Interviewer: An arginine sits on a helix of the target, a DUF3990 domain-containing protein from Xiamenia xianingshaonis, offering a binder both a charged tip and a long stem to lie against.

The target sequence is: MLAFHEGLVLYHGSYADVREIDLERCAPGKDFGRGFYLTTDYDQAKSFVALSARKHRAESGESVKGGYVSAFRLMRPEELLFHAFRKADERWLHFVAANRRSDLFMPLLEDLSGCDVIAGKIANDQTARTLQLYVSEAFGKPGTEQADRLAVSALLPNRLSDQYCFRTEKAIGHLVFEGSDVCEG

The starting minibinder, 94 residues long, is: DRIEFAEELIEAIREELEDEDDNELLIIAAVLIYRLGLFDRLPPGPPDYDEVRDVIEEVKRIDERVRRQLRDFDDDGDDDEYVRVLLRVLREVR

Folding the sequences together gives this model.
Amino acid sequence: MLAFHEGLVLYHGSYADVREIDLERCAPGKDFGRGFYLTTDYDQAKSFVALSARKHRAESGESVKGGYVSAFRLMRPEELLFHAFRKADERWLHFVAANRRSDLFMPLLEDLSGCDVIAGKIANDQTARTLQLYVSEAFGKPGTEQADRLAVSALLPNRLSDQYCFRTEKAIGHLVFEGSDVCEG
Amino acid sequence: DRIEFAEELIEAIREELEDEDDNELLIIAAVLIYRLGLFDRLPPGPPDYDEVRDVIEEVKRIDERVRRQLRDFDDDGDDDEYVRVLLRVLREVR
Repeated sequence: MLAFHEGLVLYHGSYADVREIDLERCAPGKDFGRGFYLTTDYDQAKSFVALSARKHRAESGESVKGGYVSAFRLMRPEELLFHAFRKADERWLHFVAANRRSDLFMPLLEDLSGCDVIAGKIANDQTARTLQLYVSEAFGKPGTEQADRLAVSALLPNRLSDQYCFRTEKAIGHLVFEGSDVCEG
Repeated sequence: DRIEFAEELIEAIREELEDEDDNELLIIAAVLIYRLGLFDRLPPGPPDYDEVRDVIEEVKRIDERVRRQLRDFDDDGDDDEYVRVLLRVLREVR
């Protein structure tokens, strides 16, 4: 369910105690592009702490123990342009693929370029491999019905969790930090 | 509908792999369905157990070959290496 209303509480899990959001430090090339990713599911956010720590160790060589779940409250959502991919279907696939290989589905990227927040199913590490195979034409030519439906089926849509990508400084300004919990890794 | 058969086959394979979250095996299954032309030869109705089992066995053989070739490289390989090795193995299947 992709709620988007006043007072919605959103969580972010990381090895770092994120209290202030810096979009310039957010990784590019994620499913909905560069942005700050949040979830309404506390346990999902908690599960990302360990993943975040592993990625940090792989990138820096430094081990971190545990991490943090940061909570933010959404304010005045009616002032934000919000787009929800409510299903992991072909349109969702095209947008996610376009963020990995920008020469695919350019009109869709342009249509959604002005959105402050985009929400929907988020790929995990295994899904990233599926997306890479899709854009490499392993399932056939991207955009064809065969390739699209095979790729969606292989993305395990029933196991994917929803997240909210806050993509603009305006959107970040609508999040109020409410605290963080220390989590063991 | 031929696309519906492929989707049902992938779902049936997923159910047979229930013991683990083996997305890599499911990825291989989807590519094999496409490359074996099963997509174009789909009979009416859902896939039967023999079809599911046969695909699972081939998927496991492909996965084993991929894992062997990855072990010839550093286990710290990223997603690009996995994809490259898988595509190489799949060309050998055809």

How do they meet?

Designer: All structures and outcomes here are computed predictions, not measurements. That arginine, target R129, forms salt bridges with binder E24 and D79. Binder helices 2 and 4 cover target L133 and F139, while helix 1 runs past target R149 and S153. Each design is compared with the parent, the best so far, and becomes the parent only by scoring above it.

Interviewer: What does I10R do in binder helix 1?

Designer: It scores below the parent. The isoleucine rests against target S153, and with arginine there is no reliable predicted placement of the binder. A long, charged side chain probably fits poorly where a compact hydrophobic one sat.

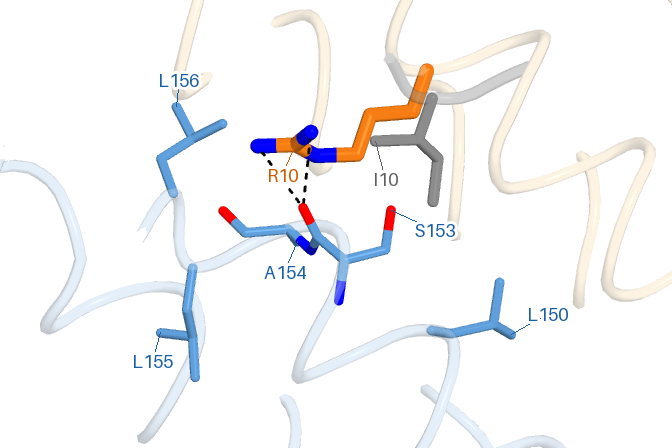
I10R, with the old side chain gray, the new one orange, and target residues including L150, S153 and A154 blue. Throughout, dashed lines are the polar contacts of just the one model drawn; only those that persist from model to model count as bonds in the text.

Interviewer: What about R14M+E24Y+L26V+D80W, across helices 1, 2 and 4?

Designer: That design falls below the parent. Binder R14 and L26 only graze the target, but E24 pairs with target R129 and D80 hydrogen-bonds to target Q132. Trading those acids for bulky rings may be the cost, though the new arrangement is uncertain and no replacement is isolated.

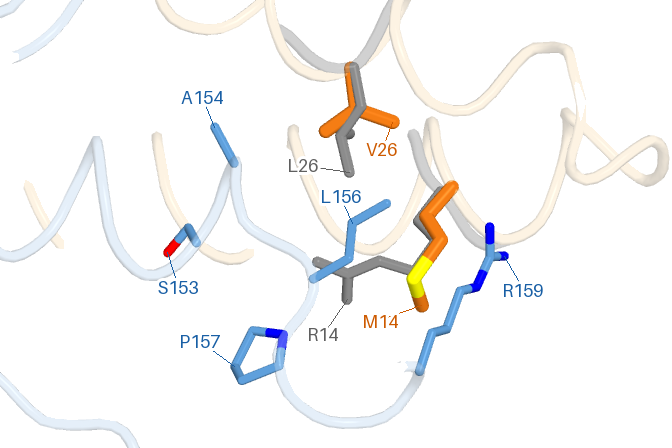
R14M and L26V near target S153, A154 and P157.

Interviewer: And D21E, in the loop before helix 2?

Designer: It scores about level with the parent and is not kept. Either acid just brushes target Q126 and R159, so the extra carbon seems to add little.

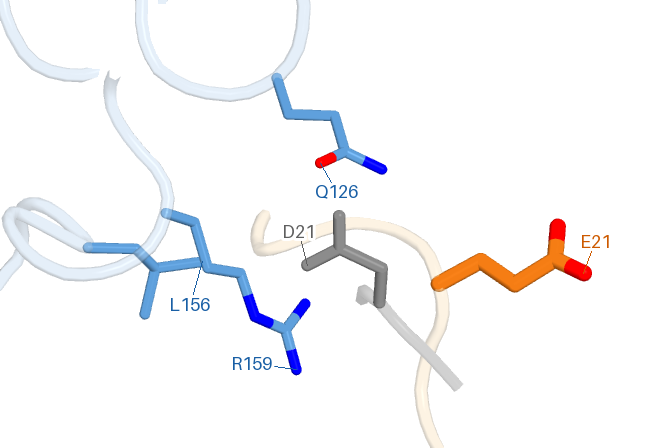
D21E with target Q126, L156 and R159.

Interviewer: How does I10K fare?

Designer: Below the parent. Isoleucine's contact with target S153 gives way to an uncertain docking. Lysine and arginine share length and positive charge, which suggests that this spot prefers a smaller, nonpolar group.

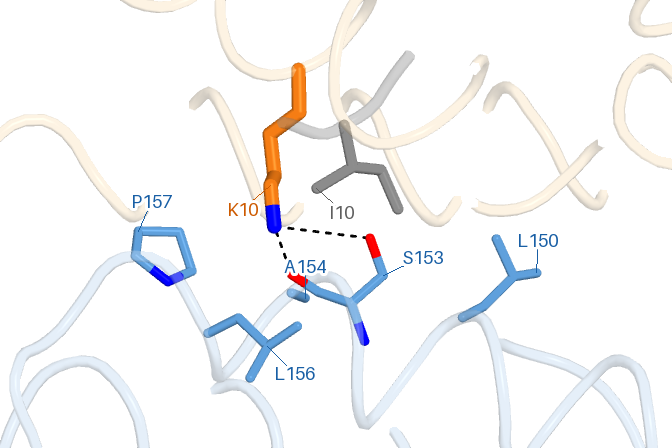
I10K beside target L150, S153 and A154.

Interviewer: What happens with V31E in helix 2?

Designer: This scores below the parent. Valine lies against the ring of target F139, whereas the glutamate design has no dependable placement. Taking a carboxylate out of water to face a hydrophobic ring is likely costly.

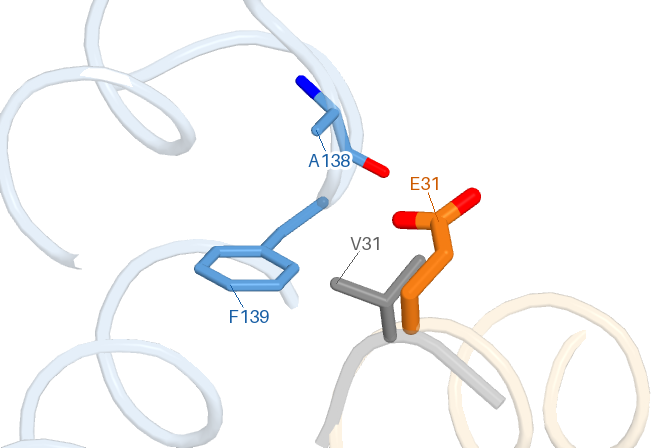
V31E with target A138 and F139.

Interviewer: And Y82W in helix 4?

Designer: It scores above the parent, so W82 is carried forward. Both rings lie against target R129. The broader indole may cover more of the arginine or interact better with its charge, but that is an inference, since the contact partner is unchanged.

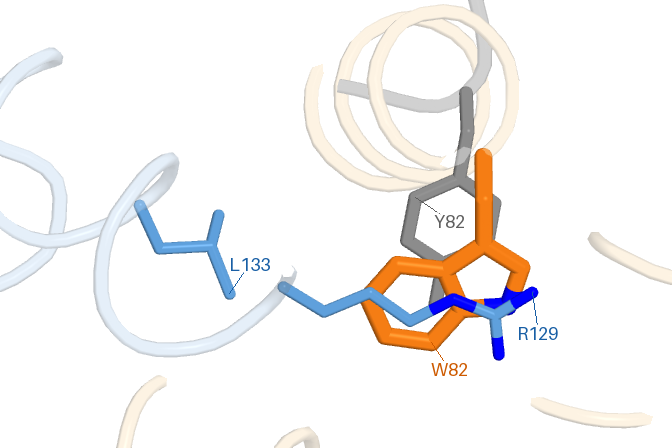
Y82W beside target R129 and L133.

Interviewer: What comes of D21P+I27L+D79N+L86R?

Designer: The design lands far below the parent. There, binder D21 skims target R159, I27 touches target Q126, D79 pairs with target R129, and L86 meets target L133. The altered binder cannot be placed with confidence. Putting charge beside a leucine and removing a salt bridge are plausible causes, but the effects cannot be separated.

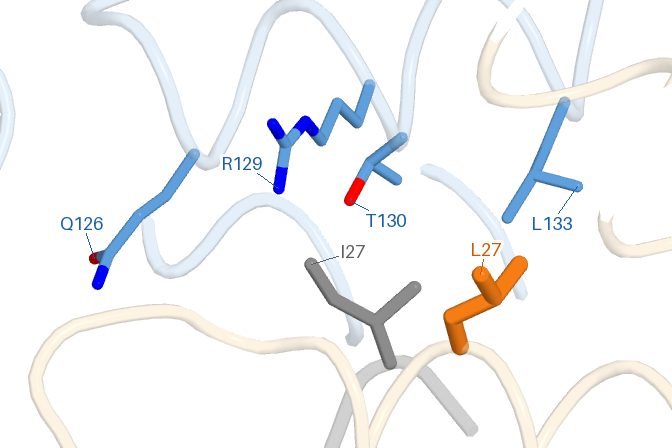
I27L among target Q126, R129, T130 and L133.

Interviewer: How about L86V alone, in helix 4?

Designer: The result is roughly a tie, and leucine stays. The shorter valine loses steady contact with target L133, so that contact appears dispensable, perhaps because binder V83 also covers this residue.

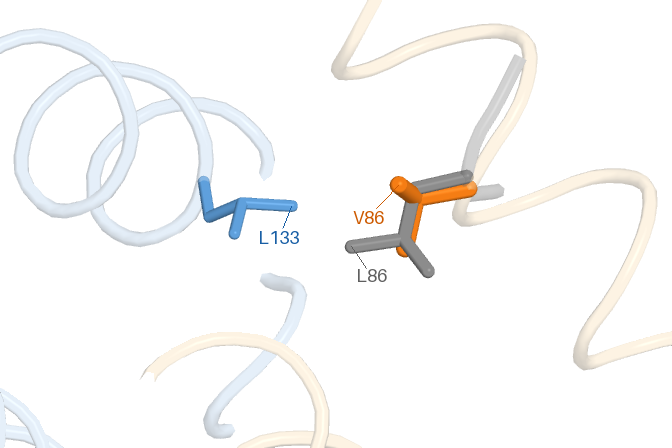
L86V with target L133.

Interviewer: What does A30I do in helix 2?

Designer: It drops below the parent. Alanine fits against target F139, and with isoleucine the predicted complex becomes unreliable. A side chain that branches next to the backbone may be the wrong shape for this space, however hydrophobic it is.

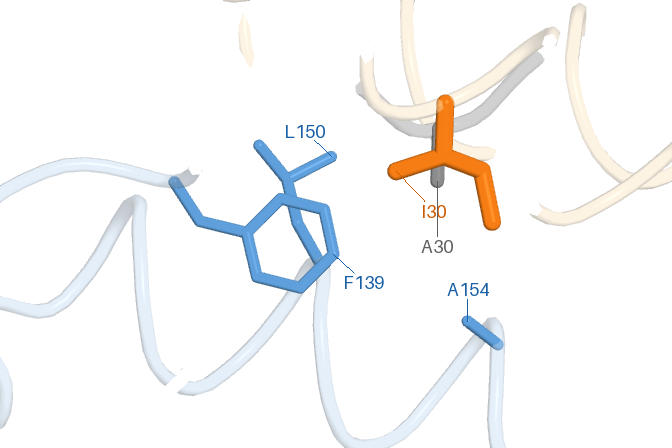
A30I near target F139, L150 and A154.

Interviewer: And the loop replacement D22T?

Designer: That scores below the parent. Neither residue touches the target consistently, so the contacts do not explain the result.

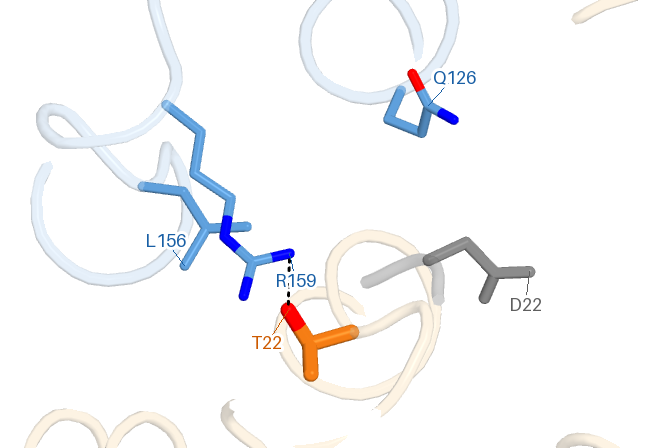
D22T with target Q126, L156 and R159.

Interviewer: Where does E7I, in helix 1, come out?

Designer: Below the parent. Glutamate both lies along target R149 and forms a salt bridge with it, while isoleucine keeps only the packing. Binder E4 picks up a bridge to that arginine, apparently without making up the loss. The position of the charge seems to matter.

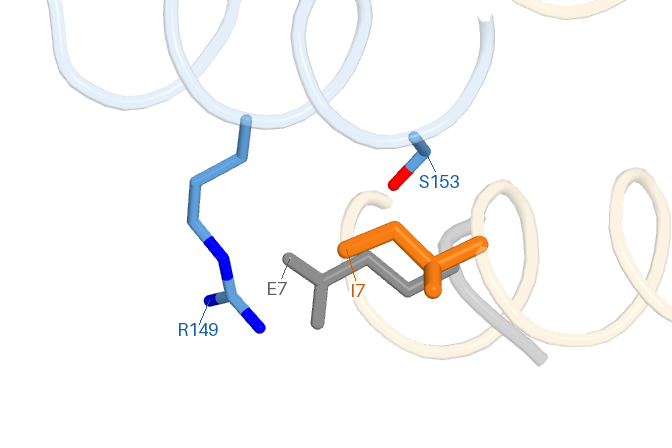
E7I beside target R149 and S153.

Interviewer: What about V83N in helix 4?

Designer: It scores far below the parent. Valine nestles against target Q132 and L133, and asparagine leaves the docking unresolved. The two are similar in size, so the likely problem is a polar amide in a spot suited to nonpolar packing.

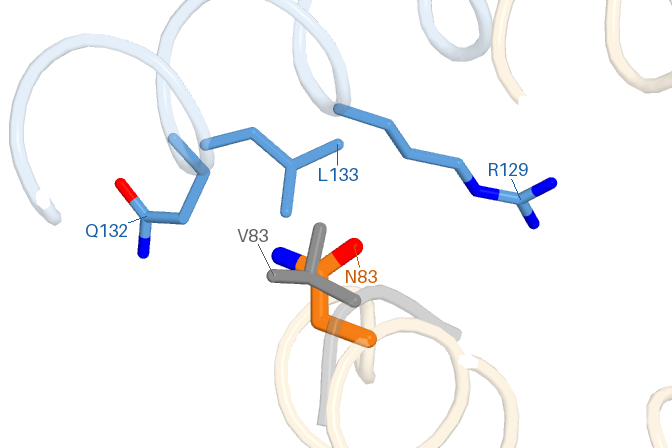
V83N with target R129, Q132 and L133.

Interviewer: How does E20D+N23D+F39W+W82N compare?

Designer: It falls a long way below the parent. Binder E20 hardly reaches target R159, but N23 contacts target Q126 and L156, loop residue F39 contacts target Q146 and L150, and W82 covers target R129. No trustworthy arrangement emerges afterward. Losing the ring at position 82 may contribute, though the other replacements could matter as much.

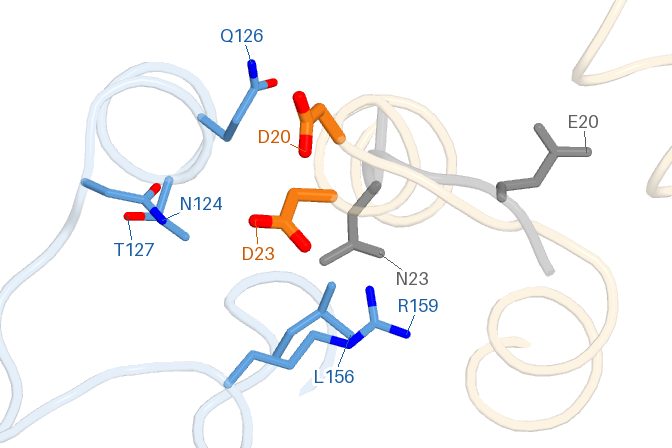
N23D and E20D near target Q126, L156 and R159.

Interviewer: And E7D?

Designer: This design scores above the parent, and D7 joins W82. Aspartate keeps the salt bridge to target R149 without glutamate's packing. Elsewhere, binder I33 gains contact with target L150, and binder V83 with target R129. Taken with E7I, this suggests that charge is the useful feature here, and the shorter acid may let the helices settle closer.

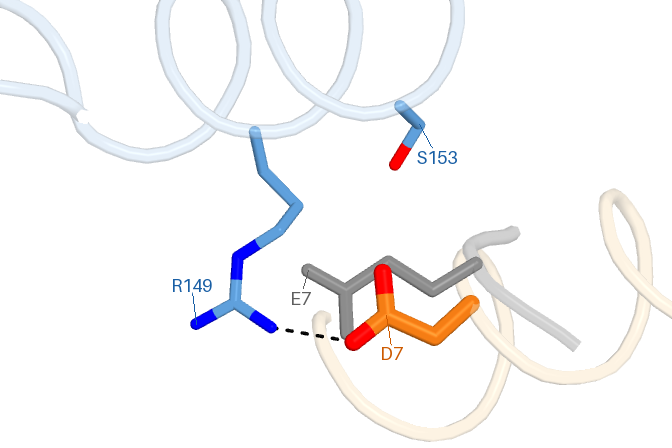
E7D beside target R149 and S153.

Interviewer: What does I10R do on this parent?

Designer: It scores far below. Isoleucine still meets target S153, and arginine again leaves the binder without a convincing placement. The shorter acid one turn away does not appear to make a positive charge welcome here.

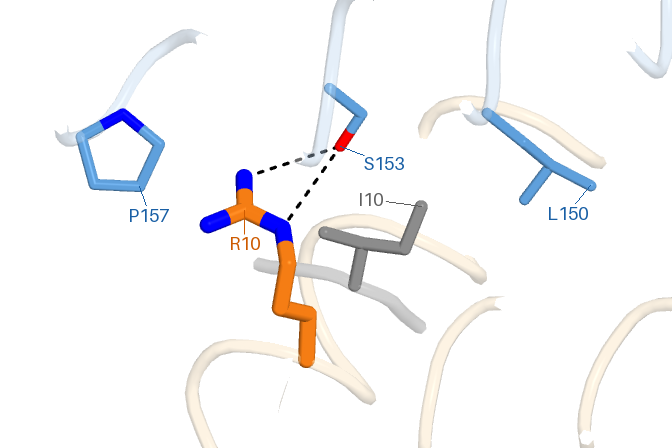
I10R with target L150, S153 and P157.

Interviewer: What about A6L+N23A+A30N+D79S?

Designer: It comes out above the parent, and all four replacements are kept. In helix 1, L6 reaches target R149 and L150, where alanine had no lasting contact. In helix 2, A23 touches target Q126 as asparagine did. Binder N30 retains alanine's packing against target F139 and L150, adding hydrogen bonds to target S153 and the backbone of target L150. Unlike isoleucine, it can use these polar partners.

In helix 4, S79 stays against target R129, giving up a salt bridge but removing a negative charge near target D125. Binder I10 also gains target L150, while binder Y34 loses target Q146 and binder F39 loses target L150. Better filling, hydrogen bonding and less repulsion could each help, and no single replacement can take the credit.

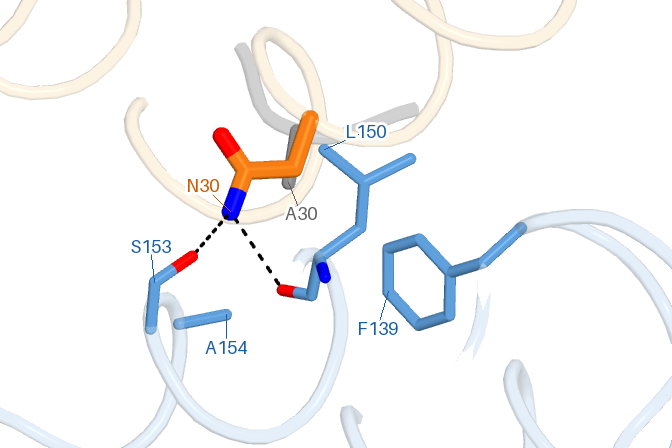
A30N among target F139, L150, S153 and A154.

Interviewer: Which design is best overall?

Designer: That one, carrying A6L+E7D+N23A+A30N+D79S+Y82W. It scores far above the start, and its interface is predicted with confidence.

Its sequence is: DRIEFLDELIEAIREELEDEDDAELLIIANVLIYRLGLFDRLPPGPPDYDEVRDVIEEVKRIDERVRRQLRDFDDDGDSDEWVRVLLRVLREVR

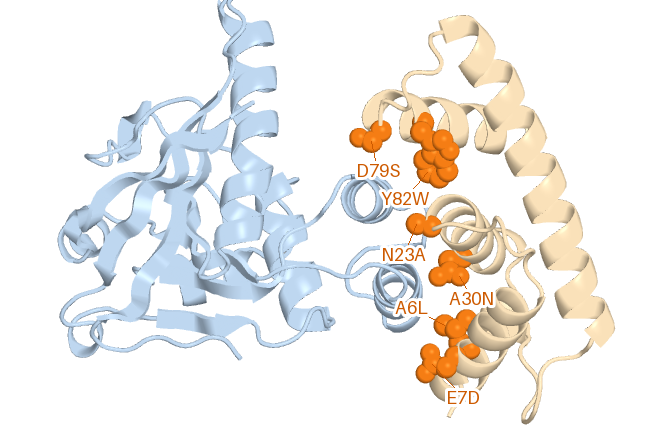
The whole final complex, with the target pale blue, the binder pale orange, and side chains that differ from the start as orange spheres.

Interviewer: So what does this target want from a binder?

Designer: The predictions favor a hydrophobic center with a partner for each flanking arginine. Target R149 is best served by a short acid at binder position 7. Target R129 favors a broad aromatic ring at binder position 82 and keeps its salt bridge to binder E24. Between them, compact nonpolar side chains suit binder position 10 against target L150 and S153, position 31 against target F139, and position 83 against target L133. Binder L6, A23, S79 and the hydrogen-bonding N30 are favored as a group.

The predictions argue against positive charge at binder position 10, an acid at 31, an amide at 83, isoleucine at 30, threonine at 22, and losing the charge at 7. Within the center, they appear to accept a polar side chain where the target offers it hydrogen bonds.